# Side-chain replacements in a minibinder against a Campylobacterales acetyltransferase

A tryptophan on a loop, with an arginine beside it, is the landmark of this site on an acetyltransferase from Campylobacterales. Nearby helices supply further nonpolar side chains. All structures and binding outcomes described here are computed predictions, and none comes from an experiment.

Target sequence: MKHIFVWVYSKIIIDIIAYTPTIVGDLLRKIYIKILSKSCGDNFVAHTGVQFFYPWRLSIGNNVSISRFTIVNSHSELIIKDNVMIGPNCNIMTANHGFKDISIPINVQLFTSNKLTINEDVWIGNGVVINSGSKEINIAKGIIIASNSVVNKFLDKEYSIYGGVPARFIKYRNNE

Starting binder sequence: SAEDNFLDEGRLLTAQFFEIMLAMDYKANGGKYNKEILEIVLEIVEVFYDRTKSPEIKEKLQEKIDDLEEKLKEVQ

This is the structural model for those sequences.
Amino acid sequence: MKHIFVWVYSKIIIDIIAYTPTIVGDLLRKIYIKILSKSCGDNFVAHTGVQFFYPWRLSIGNNVSISRFTIVNSHSELIIKDNVMIGPNCNIMTANHGFKDISIPINVQLFTSNKLTINEDVWIGNGVVINSGSKEINIAKGIIIASNSVVNKFLDKEYSIYGGVPARFIKYRNNE
Amino acid sequence: SAEDNFLDEGRLLTAQFFEIMLAMDYKANGGKYNKEILEIVLEIVEVFYDRTKSPEIKEKLQEKIDDLEEKLKEVQ
């Protein structure tokens, strides 16, 4: 089944918004999100190559930055609170394909999808994967997620550093 | 404010664009709406309604919501 809406939106509009370079692209991505999102605060920036899926379920606070080539998928509600920095090449996902029924192919199984909340003053490093498809994830205030980490559950120790695959507590930010 | 007016008009224009895309999709699919696409567009226009401050634009968006809901009943 061929759908004009899906074709134009997913092939043309998303690519134009995502891959327009320079400050012009940053402005286009900002306007796009301010129009389409559930909410968007002041001083939002999304750099070249950032792709948004289901942006009408995305809520963004103030002073949020999302660096190059990060994917933001709000298939379920995704909340990014104030002063969050998201590094390049991240995958911020709220959905997974179902896979538990081994009698049928994965590509026909239903999605599972859950809310993701990234609280204030969180810094997400380069190449981080966060996926709430299996369960709701809350990233507590002030957390730093080390580069190349995989987050598959809530992180509840405020102002701490998490890292690894899967991500685990390393130390508090103010402890050496 | 001027930014609020710009964003409200942008939402209305975007909703109108989605209506055109739905009509083209309808014709391309033998006079049938896709239920999932109607549900997505309705959700988007409801978000636009909630965010819109201009009473005139809210009224136009409400008309679009009503139309989409009617189309959704016909598909079910």
């Amino acid at each position: 089944m061929k759908h004009i809406f899906v074709w134009v939106y997913s092939k043309i509009i998303i690519d134009i918004i995502a891959y327009t370079p320079t400050i012009v692209g940053d402005l286009l991505r900002k306007i796009y999100i301010k129009i389409l999102s559930k909410s968007c605060g002041d001083n939002f920036v999304a750099h070249t190559g950032v792709q948004f899926f289901y942006p009408w379920r995305l809520s963004i606070g103030n002073n949020v930055s999302i660096s190059r080539f990060t994917i933001v998928n709000s298939h379920s509600e995704l909340i990014i609170k104030d002063n969050v920095m998201i590094g390049p090449n991240c995958n911020i996902m709220t959905a997974n394909h179902g896979f538990k029924d081994i009698s049928i192919p994965i590509n026909v199984q239903l999605f599972t999808s859950n809310k993701l909340t990234i609280n204030e003053d969180v810094w997400i490093g380069n190449g981080v994967v966060i996926n709430s498809g299996s369960k709701e994830i809350n990233i507590a205030k002030g957390i730093i997620i080390a580069s190349n980490s995989v987050v598959n559950k809530f992180l509840d120790k405020e102002y701490s550093i998490y890292g690894g695959v899967p991500a685990r507590f390393i130390k508090y930010r103010n402890n050496e | 404010s001027a930014e609020d007016n710009f964003l409200d008009e942008g939402r209305l224009l975007t909703a109108q664009f989605f209506e055109i895309m739905l009509a083209m999709d309808y014709k391309a699919n033998g006079g049938k709406y896709n239920k999932e696409i109607l549900e997505i567009v309705l959700e988007i226009v409801e978000v636009f309604y909630d965010r819109t401050k201009s009473p005139e634009i809210k009224e136009k968006l409400q008309e679009k919501i009503d139309d989409l809901e009617e189309k959704l009943k016909e598909v079910q």

The 76-residue binder meets the target with two helices and the loop between them. Each trial makes one replacement in the template, meaning the best design so far, and is judged against it. The template changes only when a replacement improves on it.

## Trial 1: E43Q

E43Q brings a large decline in predicted affinity. Glu43, on the binder's second helix, lies against target Trp56 and forms a salt bridge with target Arg57. Glutamine is similar in size but neutral, so the missing charge is a likely cause. The variant cannot be placed reliably on the target, leaving its contacts unknown.

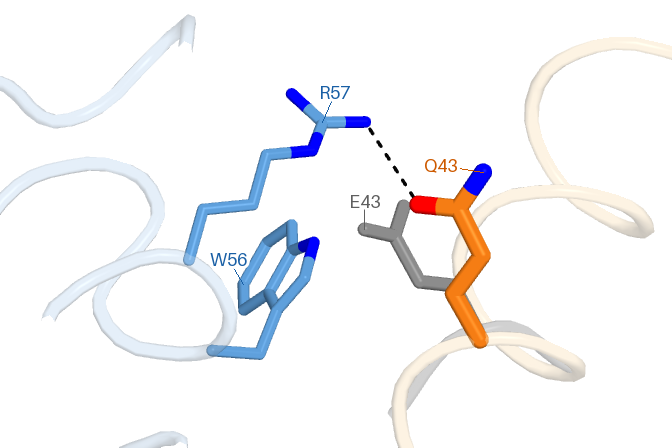
E43Q beside target Trp56 and Arg57, with the old side chain gray, the new one orange and target residues blue. Each close-up shows one of several predicted models, with close polar atoms joined by dashes; the description keeps to bonds found in a majority of the models.

## Trial 2: N34D

N34D is predicted to make the binder superior to the template. Asn34, in the binder's loop, rests against target His3 and hydrogen-bonds to it. Aspartate keeps the packing without the bond, while binder Arg11 gains contact with target Ile35. A negative charge may suit the histidine's surroundings, although the contacts do not establish this. N34D is carried forward.

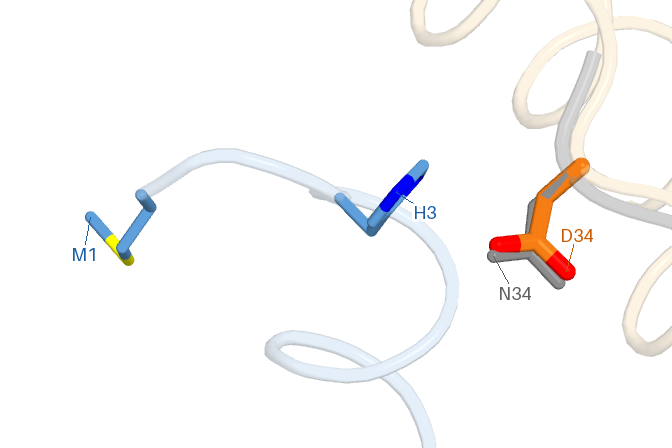
N34D with target Met1 and His3.

## Trial 3: F48L

The F48L variant is expected to associate with the target more readily than the template. At this second-helix position, leucine touches target Ile35 and Leu36, just as phenylalanine does. Binder Val47 now reaches target Trp56, while binder Asp25 loses its packing against target Ile4. The smaller nonpolar side chain may let the helix settle more comfortably. F48L joins N34D in the template.

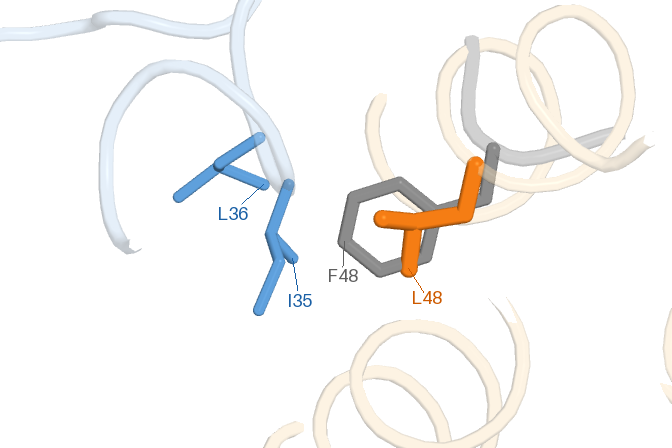
F48L with target Ile35 and Leu36.

## Trial 4: R11K

With R11K, predicted affinity falls far below the template's. Arg11, on the binder's first helix, hydrogen-bonds to the backbone of target Lys34 and Ile35 and lies against the latter. Lysine only grazes that isoleucine. Since the positive charge is preserved, arginine's reach and its flat, hydrogen-donating guanidinium group appear to be what matters.

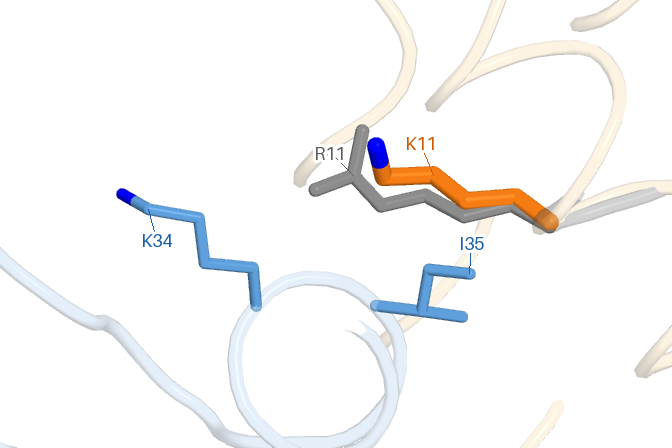
R11K with target Lys34 and Ile35.

## Trial 5: D25E

D25E leaves the binder roughly on par with the template in predicted binding. On the first helix, both aspartate and glutamate touch target His3 and hydrogen-bond to it. The longer glutamate also bonds to the backbone of target Ile4 and Phe5, but binder Glu43 loses its packing against target Arg57. These changes may offset each other, and Asp25 stays.

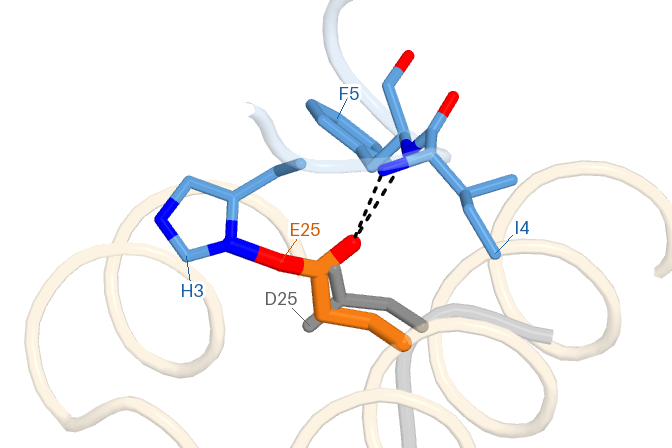
D25E with target His3, Ile4 and Phe5.

## Trial 6: R51L

The R51L variant is modelled as associating far less readily than the template. Arg51, on the binder's second helix, hydrogen-bonds to the backbone of target Lys34 and Ser37 and to that serine's side chain, and rests against target Ser39. Leucine cannot supply such bonds and merely brushes target Lys34, Ile35, Ser37 and Lys38, which probably explains the loss.

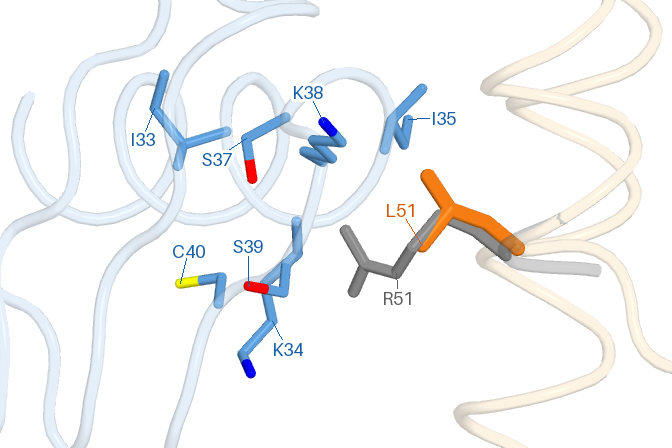
R51L with target residues including Lys34, Ser37, Lys38 and Ser39.

## Trial 7: R51W

R51W produces a steep decline in computed affinity. No dependable bound arrangement emerges, so there are no new contacts to compare with arginine's bonds to target Lys34 and Ser37. Tryptophan is large and can donate a hydrogen bond, but its rigid ring is probably a poor substitute for a flexible chain with a charged tip.

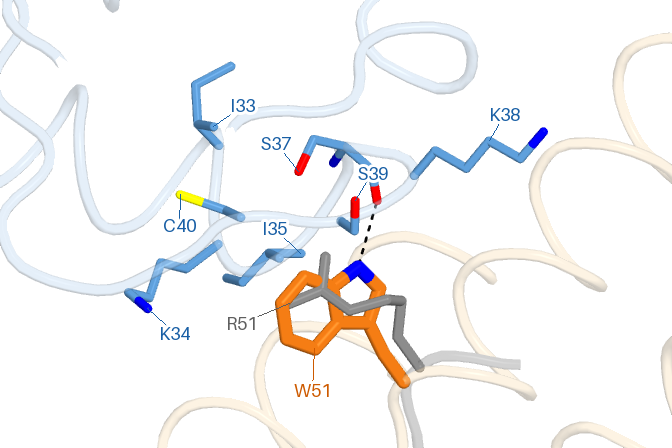
R51W with target residues including Lys34, Ser37, Lys38 and Ser39.

## Trial 8: R11F

R11F is expected to make the binder far inferior to the template. Its position on the target becomes uncertain. A phenyl ring cannot reproduce arginine's hydrogen bonds to the backbone of target Lys34 and Ile35. Together with the lysine result, this suggests that neither bulk nor charge alone suffices at binder position 11.

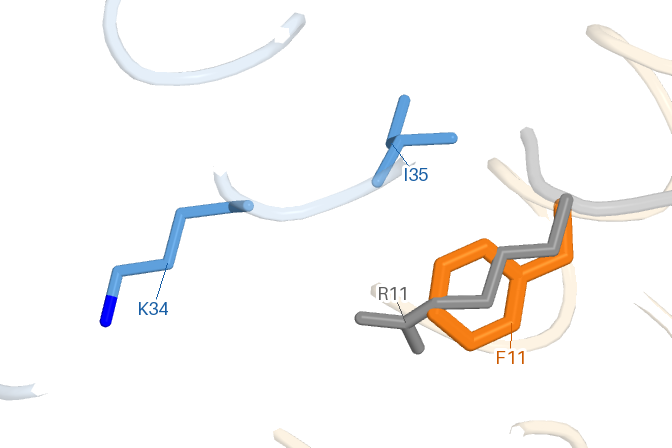
R11F with target Lys34 and Ile35.

## Trial 9: I37Q

The I37Q variant is predicted to associate more readily than the template. Ile37, on the binder's second helix, sits against target His3 and Phe5. Glutamine preserves both contacts and adds a hydrogen bond to the histidine. Binder Asp25 also gains packing against target Ile4 and a bond to the backbone of target Phe5. An amide seems well suited to this partly polar patch, and I37Q enters the template.

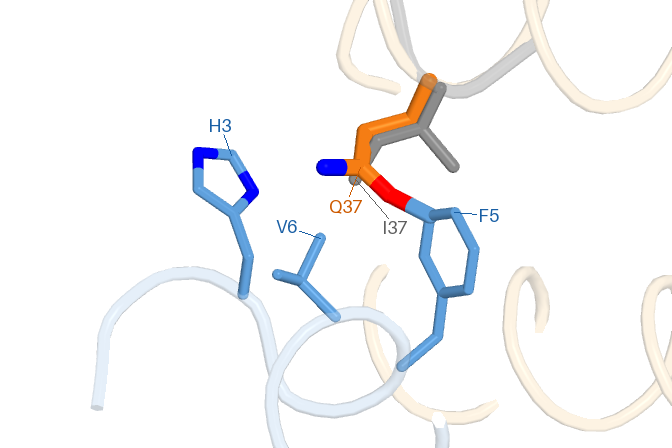
I37Q with target His3, Phe5 and Val6.

## Trial 10: F6A

F6A lowers predicted affinity relative to the template. Phe6, early in the binder's first helix, leans on target Ile31, whereas alanine makes no lasting contact. Farther along, binder Phe18 loses target Phe5 and Tyr9, and binder Met21 exchanges target Val8 for Tyr9. The ring may therefore help to position the whole helix.

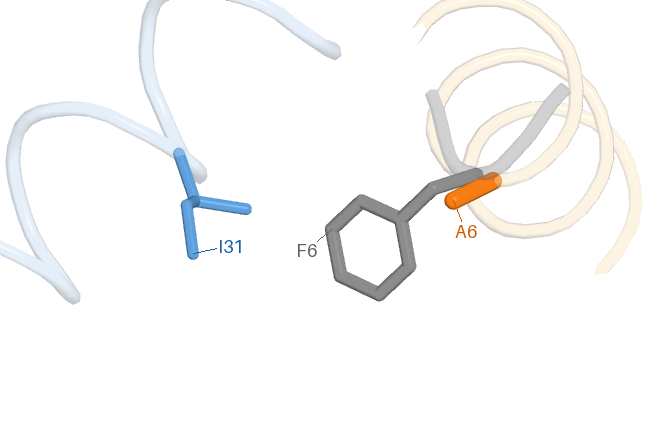
F6A with target Ile31.

## Trial 11: R51Q

R51Q makes the binder inferior to the template in modelled binding. Glutamine hydrogen-bonds to the backbone of target Lys38, but arginine's contacts with target Lys34, Ser37 and Ser39 disappear. Retaining some backbone bonding may explain why the penalty is milder than those for leucine and tryptophan, although they are judged against an earlier template.

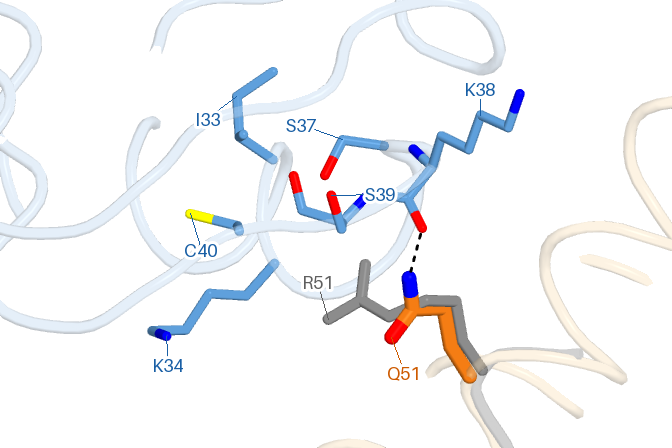
R51Q with target residues including Lys34, Ser37, Lys38 and Ser39.

## Trial 12: D25F

The D25F variant is expected to bind less readily than the template. Binder Asp25 by now touches target His3, Ile4 and Phe5 and hydrogen-bonds to the backbone of the latter two. Phenylalanine lies against target Ile4, Phe5 and Val8 without those bonds. Binder Met24 and Gln37 also lose packing against target Ile4 and His3, respectively. Added nonpolar surface apparently cannot repay these losses.

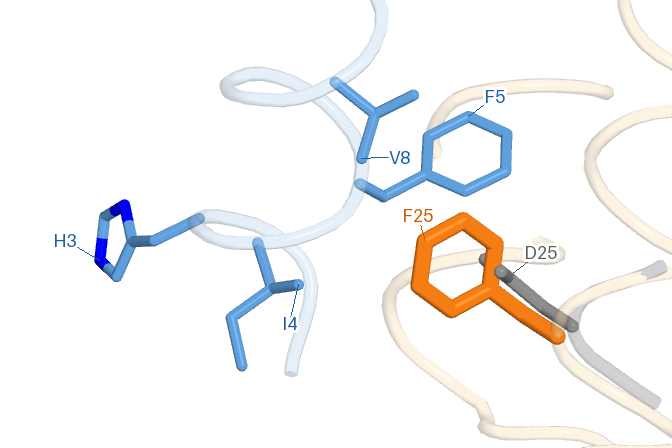
D25F with target His3, Ile4, Phe5 and Val8.

## Trial 13: A28I

For A28I, computed affinity declines from that of the template. Ala28, on the binder's first helix, scarcely reaches target Ile4, while isoleucine makes full contact with it. The contacts do not explain the decline. One possibility is that isoleucine, branched close to the backbone, suits the helix less well than alanine.

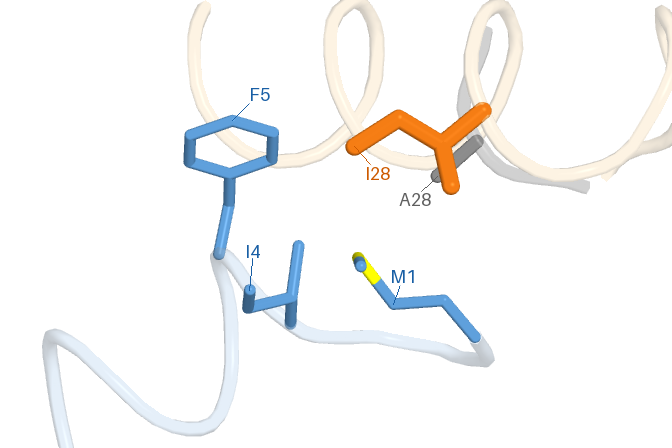
A28I with target Met1, Ile4 and Phe5.

## Trial 14: L48N

L48N is predicted to leave the binder far weaker than the template. Binder Leu48 nestles against target Ile35 and Leu36, whereas asparagine only skims the isoleucine. Binder Met24 and Asp25 lose their packing against target Ile4, and binder Val47 leaves target Trp56. A polar amide seems ill suited to this hydrophobic patch, which accepts phenylalanine and favors leucine.

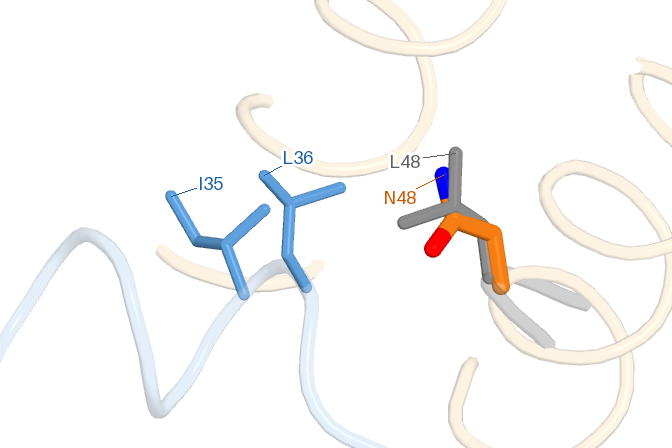
L48N with target Ile35 and Leu36.

## Trial 15: Q37Y

The Q37Y variant is modelled as associating about as readily as the template. Tyrosine gives up glutamine's contacts with target His3, keeps target Phe5 and adds target Val6. Binder Asp25 meanwhile loses its bonds to the backbone of target Ile4 and Phe5. New ring packing may compensate for lost hydrogen bonding. The template retains Gln37.

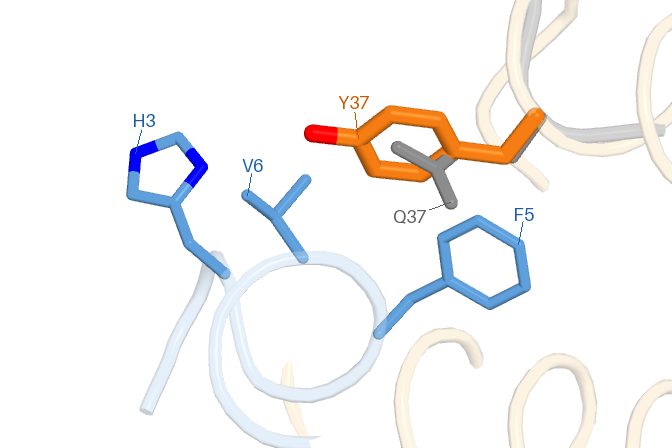
Q37Y with target His3, Phe5 and Val6.

## Trial 16: L22K

L22K brings a decline in predicted affinity. Neither leucine nor lysine holds a steady target contact from this first-helix position, so the effect is presumably indirect. Binder Phe18 loses target Phe5 and Tyr9, binder Met21 shifts from target Phe5 to Val6, and binder Asp25 also meets that valine. Leucine may help keep its neighbors in place.

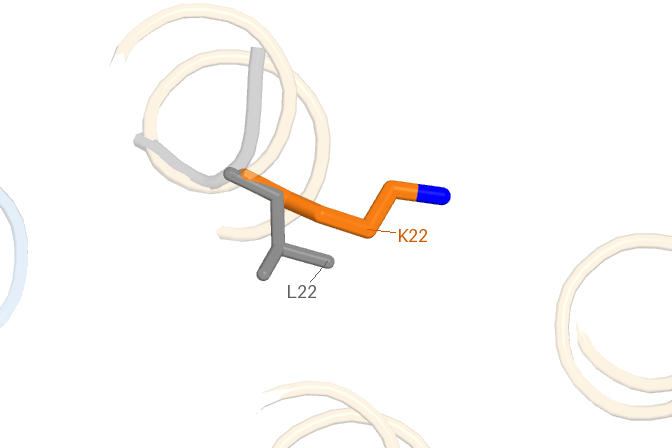
L22K, with no target residue close enough to be drawn.

## Trial 17: E43D

E43D is expected to make the binder inferior to the template. Aspartate keeps the salt bridge with target Arg57 but, being one methylene shorter, loses glutamate's packing against target Trp56 and Arg57. Packing also lapses between binder Asp25 and target His3 and Ile4, and between binder Gln37 and target Phe5. Read alongside E43Q, this suggests that both charge and length count.

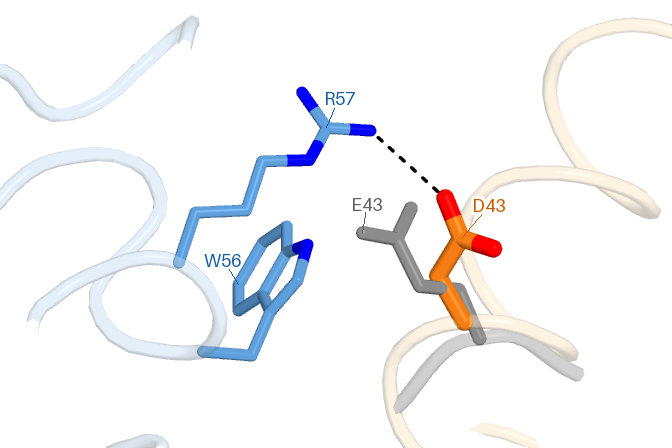
E43D with target Trp56 and Arg57.

## Trial 18: D25N

The D25N variant is predicted to associate less readily than the template. Asparagine loses aspartate's bonds to the backbone of target Ile4 and Phe5 and makes only glancing contact with target His3 and Val6. Binder Phe18 separates from target Phe5 and Tyr9, and binder Met21 from target Val8. Backbone NH groups at the start of a helix often favor a carboxylate, which could explain why glutamate is tolerated here while asparagine and phenylalanine carry a cost.

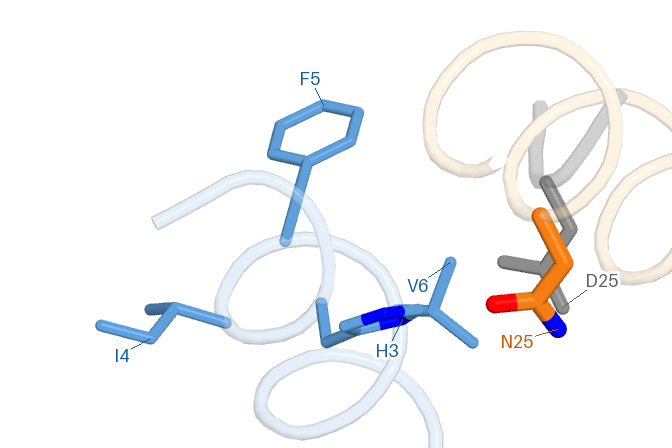
D25N with target His3, Ile4, Phe5 and Val6.

## The resulting design and the target's preferences

The best design overall is the template established in trial 9, carrying N34D, F48L and I37Q. It is predicted to bind far better than the starting design, and its interface is modelled with confidence.

Final binder sequence: SAEDNFLDEGRLLTAQFFEIMLAMDYKANGGKYDKEQLEIVLEIVEVLYDRTKSPEIKEKLQEKIDDLEEKLKEVQ

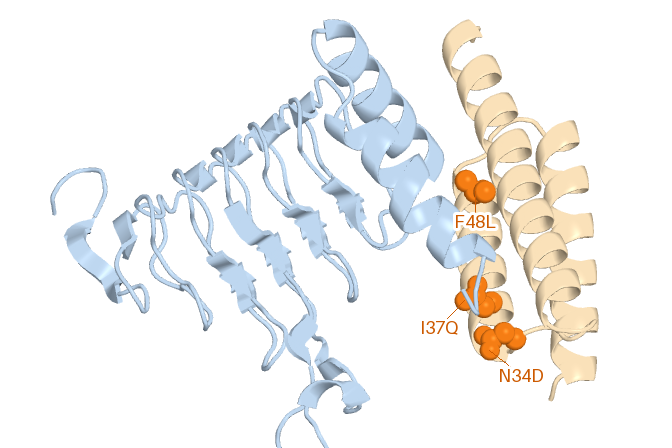
The whole final complex, with the target pale blue, the binder pale orange and the side chains changed by N34D, F48L and I37Q as orange spheres.

The predictions favor a binder with precisely placed charged groups. Arginines at binder positions 11 and 51 bond to the target backbone at Lys34, Ile35 and Ser37. Glutamate at binder position 43 has both the charge and the reach for target Trp56 and Arg57. Near target His3, Ile4 and Phe5, the preferred binder residues are a carboxylate at 25, aspartate at 34 and glutamine at 37, where tyrosine does about as well.

Nonpolar side chains carry the rest of the modelled interface. Leucine is the best option tried at binder position 48, facing target Ile35 and Leu36, and phenylalanine is preferred to alanine at position 6, facing target Ile31. Binder Ile40, Ile44 and Val47 gather around target Trp56, while binder Phe17, Phe18, Met21, Met24 and Val41 cover the helical stretch from target Ile4 to Ile13, although no trial tests these positions.

The predictions argue against replacing either interface arginine, neutralizing binder position 25 or 43, shortening 43 or making 48 polar. They also favor keeping alanine over isoleucine at 28 and leucine over lysine at 22, even though these binder residues have little or no direct contact with the target.